# Fitting a nanobody to a gene transfer agent protein

A largely helical surface poses a mixed chemical problem. Nonpolar side chains and the shallow spaces over glycines and alanines lie beside charged groups, and a binder must cover the former without leaving the latter short of partners. Here the target was a gene transfer agent family protein from Novosphingobium, possibly a single domain of it.

Target sequence: METRINRLFAGEERAFWLPMSRVIAFEREAGCSIFALFYALGENLGAAESGDMVLIGASDARLKQCHSLISNALIGAGESEQEARDLIQTYCFPARPAIHDAALAFQILRAAIYGIQLPEGSKKKADDATLSPS

Starting nanobody: DVQLVESGGGVVQPGGSLRLSCVASGYDVSNLLIGWYRQAPGKEREKVAHIGMLGRPYYADSAKGRFTISRDESKNTVYLQMNSLRPEDTAAYYCRAIDMLRDAEYWGQGTLVTVSS

Here is the predicted structure of the unmutated complex.
């Protein structure tokens, strides 16, 4: 099982990872646990009111929490704090619809909470993501 | 590149059962909003069921009580168990996936279910 993912973000494939120091930083900044945000995002994304496949629902999740999660995951994977801040400011809402930030935050959280299986013959650079300076 | 491949369709008698499979490749099925649609001859395509991002199933009224949708992350597969089949369930069944991160939609090629007396 792997807790790191790679996703297209800001024009290139980037790593996202939440070592414990980044979980602590996120929870301090956001005022909620990674489990609370994961649940709130999961209920919002793909909710249905009448059995239809819908993309929105009621949620306490806030966009600022999604941005803090993405930023901390970039740092956890090796970005500097300043570069992570610049990436969020340049490429996240309002530069793109907020649902993409929510979807990215959800996928980062799913990897952190449940892990992902590595593809056959493929290996992520899991050990490149050292502790971020605080 | 997400690809969806359906299987498990066939011909059954009324009251019979079938299990449809949708195997996803190129993406983790747990990060897709994925479900089943069907289209009977001469009718519009309609939703049958889908699984939310946390694994909660959602059903159209026509499927409730008879059909069960499930997801097996280890096989990257979504299933539709169809019980107590009726002639009006005769249709082509399609798997649909939405990647909300990239705002992309994918359809499988379909699998035919025929319920005939």

The structures and effects on binding were all computed, so they are plausible estimates rather than measurements. Numbering is sequential along each chain, not by an antibody scheme. Every substitution was in the binder and was made on the working design, the best one so far.

## 1. Y27R and N31P

In CDR1, Y27 hydrogen-bonded to target Q107, and N31 lay against the same residue. Predicted affinity with both replaced was far lower than for the working design. No reliable pose emerged. Proline may have distorted the loop, or arginine may have suited the nearby positive charges poorly.

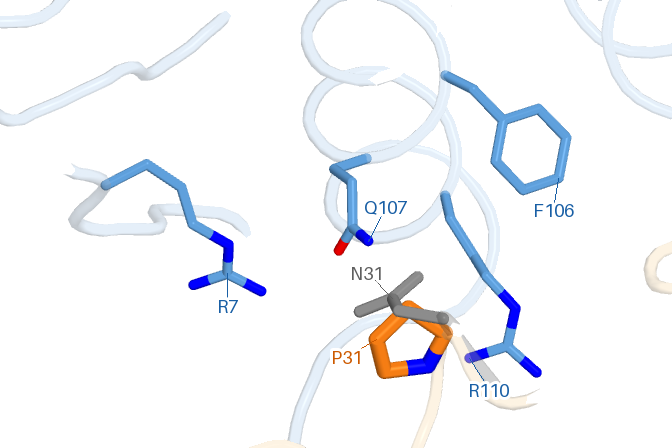
N31P near target F106, Q107 and R110, with the old side chain gray, the new one orange and target residues blue. Only one of the repeated predictions is pictured each time, with dashes for its possible hydrogen bonds; the text counts only contacts that most of the models share.

## 2. R96Q and L101P

In CDR3, R96 had no steady contact, while L101 touched target R7 and L104 and hydrogen-bonded through its backbone to target H100. The pair produced much weaker predicted binding and no dependable pose. Proline lacks an amide hydrogen and restricts the backbone, so it may have disrupted this arrangement, although R96Q could also have contributed.

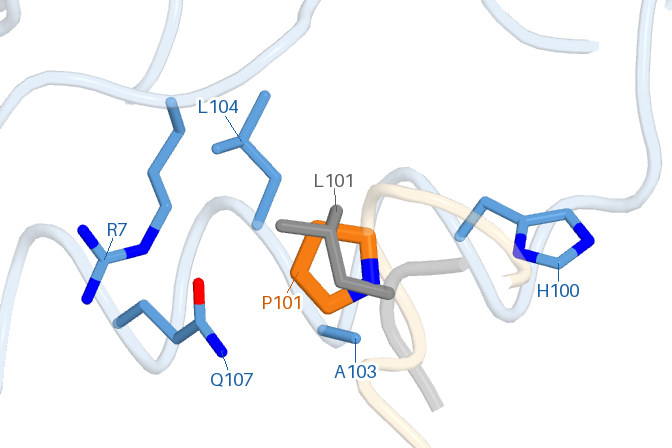
L101P near target R7, H100 and L104.

## 3. N31L and L54T

N31 rested on target Q107, and L54 in CDR2 nestled among target F38, Y39, G42, E43 and F106. Together, the substitutions brought a large predicted loss in binding, and the complex could not be placed with confidence. Threonine, shorter and more polar than leucine, plausibly filled that aromatic pocket poorly.

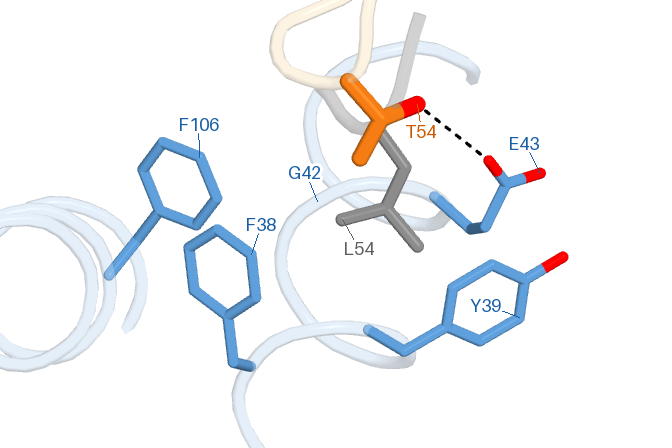
L54T among target F38, Y39, G42, E43 and F106.

## 4. N31D and L101F

These replaced the asparagine against target Q107 and the leucine against target R7 and L104. The computed outcome was strongly negative for binding, with no trustworthy pose. Burying a carboxylate or crowding in a rigid ring could each have been responsible.

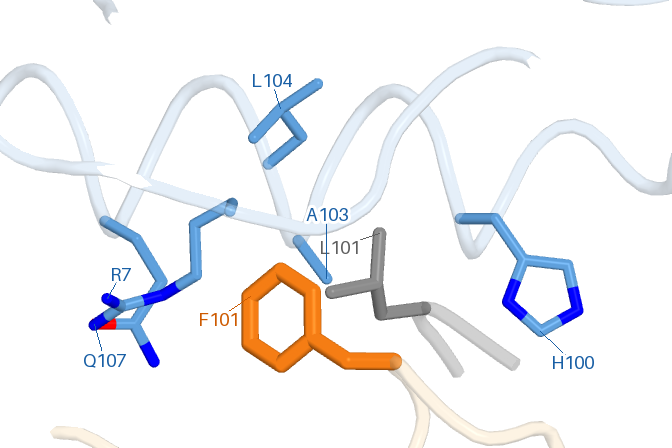
L101F near target R7, H100 and L104.

## 5. Y27F

This removed only the hydroxyl from the tyrosine that hydrogen-bonded to target Q107. The prediction suggested that binding would be essentially untouched. F27 made no steady contact, so the original bond was probably worth little, perhaps because water could replace it. The working design kept Y27.

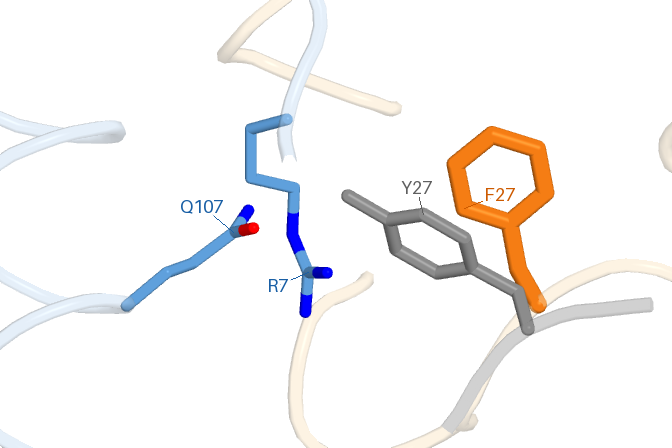
Y27F beside target R7 and Q107.

## 6. R102Y

R102 in CDR3 only grazed target L8 and H100. With tyrosine there, predicted affinity was higher. Y102 lay against target L8 and hydrogen-bonded to its backbone. Pairing nonpolar contact with a polar bond apparently outweighed the contacts that binder L33 and I98 lost with target M53. This became the working design.

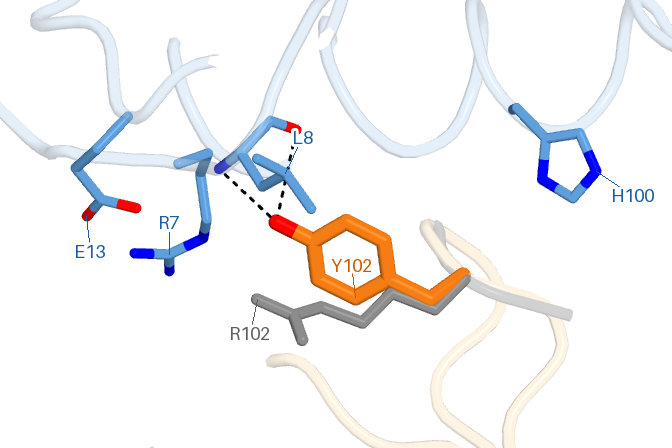
R102Y near target R7, L8 and H100.

## 7. Y58K and R96K

Y58 in CDR2 covered target A47, and in the current model R96 formed a salt bridge with target D52. Two lysines gave much weaker predicted binding. Neither held a steady contact, and binder H50 lost its bond to the backbone of target G46, although binder R56 gained a salt bridge with target E43. Lysine probably could not reproduce either the ring's flat surface or arginine's bonding geometry.

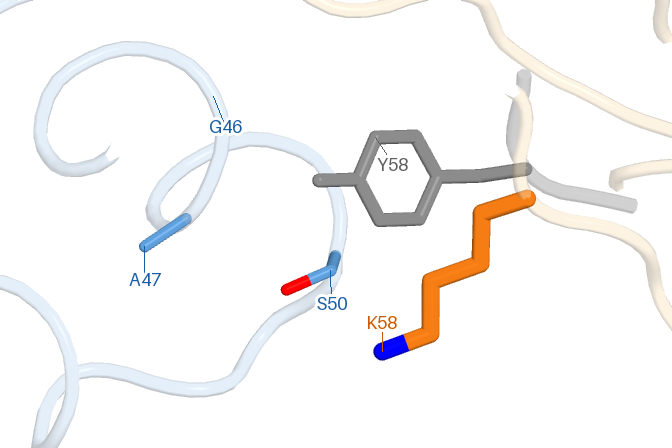
Y58K near target G46, A47 and S50.

## 8. D28Q and L33G

In CDR1, D28 formed a salt bridge with target R110, and L33 sat on target G46. Introduced together, the substitutions caused a large predicted loss in binding. Q28 had no steady partner, G33 scarcely reached target E49, and the pose shifted. New contacts with target S50 and E43 apparently could not repay the lost charge pair and nonpolar bulk.

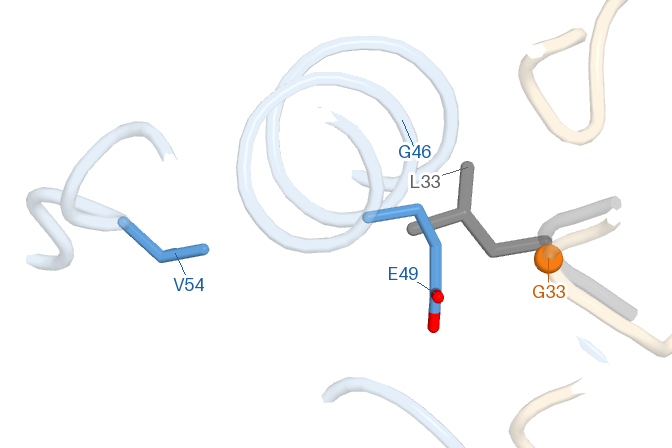
L33G near target G46, E49 and V54.

## 9. N31L and M100F

N31 lay on target Q107. M100 in CDR3 touched target L45 and I99, with a backbone hydrogen bond to target H100. The computed outcome was positive for binding, and both substitutions were carried forward.

L31 stayed against Q107, while F100 kept methionine's contacts and added target A48. Binder R56 also paired with target E43. The ring may have filled this nonpolar patch better, though the credit could not be divided. Leucine was evidently tolerated at 31, which cast suspicion on L54T in variant 3.

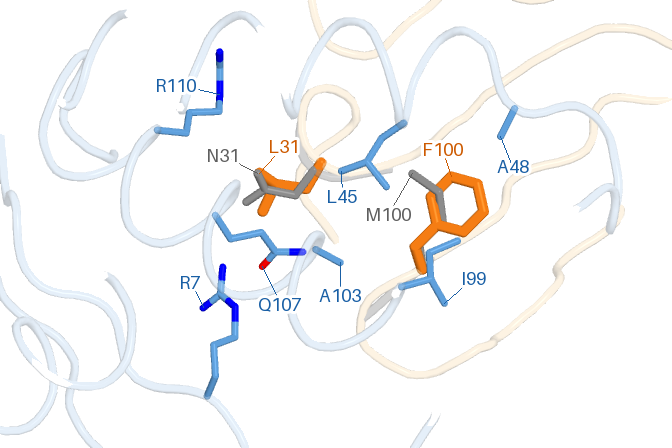
M100F and N31L, with target L45, A48, I99, Q107 and R110.

## 10. F100L and Y102F

F100 contacted target L45, A48 and I99, and Y102 both touched and hydrogen-bonded to target L8. With these changes, binding would probably be compromised. The pose shifted, and L100 kept only L45 and the backbone bond to target H100. F102 still touched L8 but lost its hydrogen bond. Either the reduced coverage or the missing hydroxyl could explain the decline.

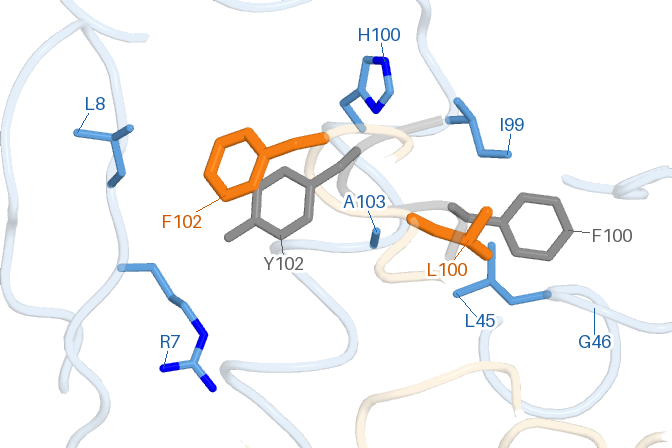
F100L and Y102F, with target L8, L45, I99 and H100.

## 11. L54I and D99T

L54 occupied the pocket around target F38, Y39 and F106, while D99 in CDR3 only brushed target Q107. Predicted affinity was far lower, and no convincing pose was found. Isoleucine, like threonine, branches next to the backbone, so shape may have mattered as well as hydrophobicity. An effect of D99T could not be excluded.

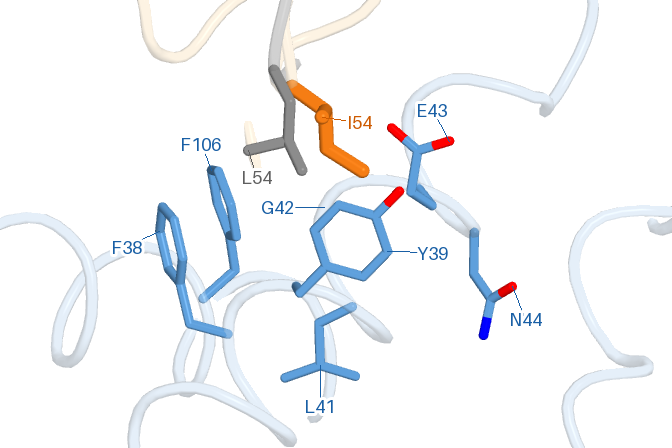
L54I laid onto the earlier design's pose, among target F38, Y39, G42, E43 and F106.

## 12. Y27N and L33W

Y27 hydrogen-bonded to target Q107, and L33 now touched target G46 and A48. The pair produced tighter predicted binding and entered the working design.

N27 had no steady contact. W33 spread over target G46 and S50 and hydrogen-bonded to the backbone of target A48, while binder D99 gained a bond to Q107. Tryptophan was the likelier contributor, since its broad ring and NH donor suit small residues with exposed backbone, but it was not tested alone.

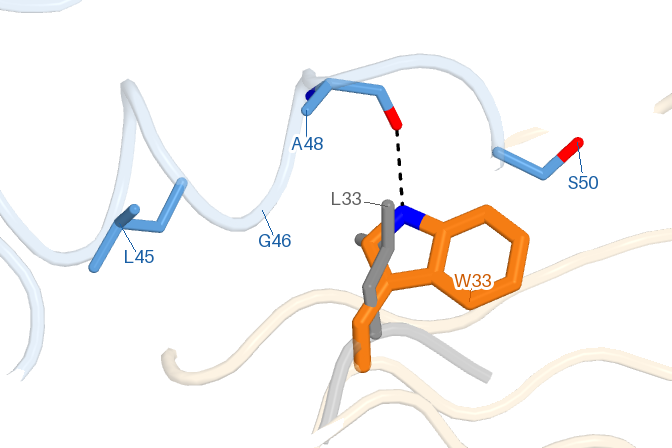
L33W near target L45, G46, A48 and S50.

## 13. L31G and Y58I

L31 lay against target Q107 and R110, and Y58 covered target G46 and A47. The substitutions led to a large predicted loss in binding, with no reliable pose. Glycine offers no side chain and isoleucine no flat ring, so two separate patches may have lost their cover.

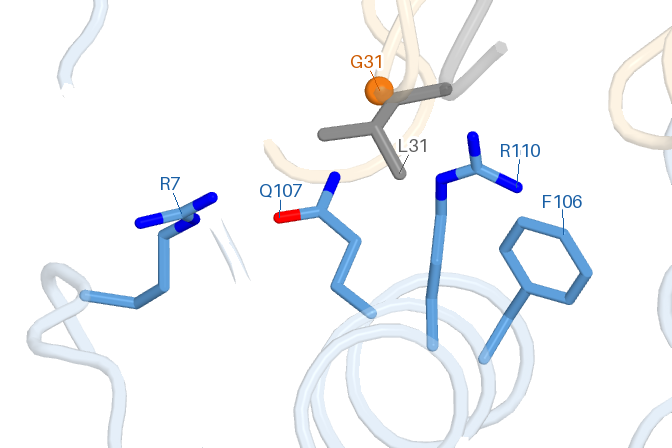
L31G near target F106, Q107 and R110.

## 14. F100M and Y102F

F100 rested on target L45 and I99, and Y102 held the backbone of target L8. The computed outcome was strongly negative, and the pose was uncertain. As in variant 10, the ring at 100 and the hydroxyl at 102 went together, suggesting that at least one mattered. Methionine had served in earlier designs, and the contacts did not explain so large a fall.

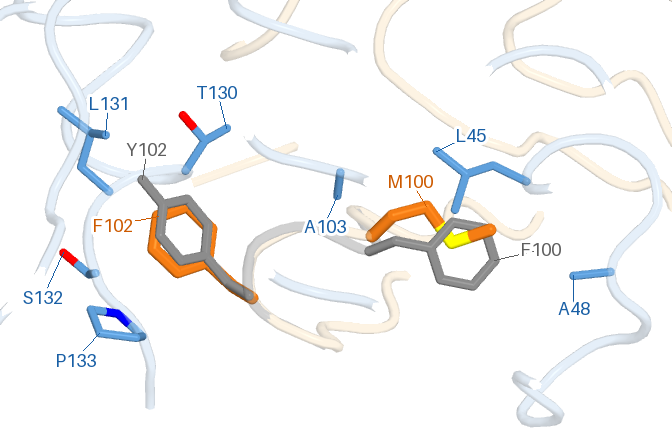
F100M and Y102F laid onto the earlier design's pose, with target L45, A48, A103 and T130 to P133.

## 15. N27R and L54V

N27 had no steady partner, whereas L54 still filled the pocket around target F38, Y39 and F106. These substitutions would probably impair binding severely, and no dependable pose resulted. Valine was another side chain branched next to the backbone to fare badly at 54. However, arginine at 27 had also appeared in variant 1, so either could have been responsible.

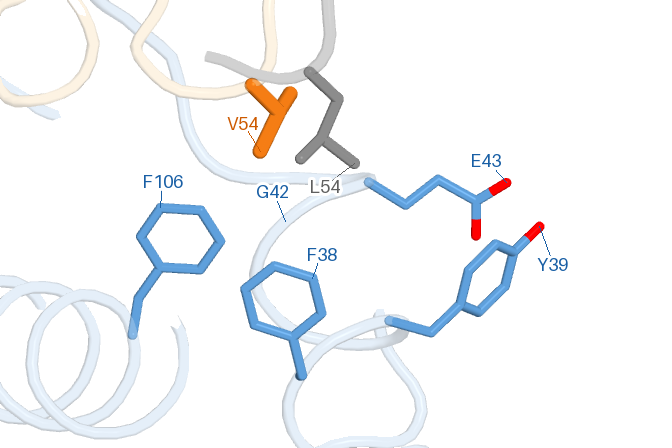
L54V among target F38, Y39, G42, E43 and F106.

## The final design and what the target wants

Variant 12 was the best overall, carrying Y27N, N31L, L33W, M100F and R102Y. Its predicted binding was far better than that of the starting nanobody, and its interface was modelled with confidence.

Final sequence: DVQLVESGGGVVQPGGSLRLSCVASGNDVSLLWIGWYRQAPGKEREKVAHIGMLGRPYYADSAKGRFTISRDESKNTVYLQMNSLRPEDTAAYYCRAIDFLYDAEYWGQGTLVTVSS

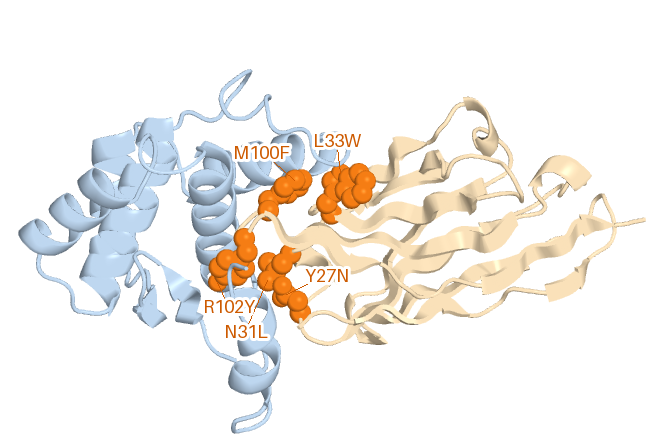
The final complex, with the target pale blue, the binder pale orange and side chains that differ from the start as orange spheres.

The predictions favored nonpolar side chains of particular shapes: leucine at 54 among target F38, Y39 and F106, phenylalanine at 100 on target L45 and I99, and leucines at 31 and 101 flanking target Q107. They also favored aromatic rings along exposed backbone, with W33 bonding to target A48, Y102 bonding to target L8, and Y58 covering target G46 and A47. Around these, binder R56, K47 and E73 paired with target E43, E49 and R110, respectively. Position 27 needed no steady contact.

The predictions disfavored threonine, isoleucine or valine at 54, proline or glycine in place of contacting residues, arginine at 27, and removal of the ring at 58 or the hydroxyl at 102. Because these changes were always paired with another, each caution remained an inference.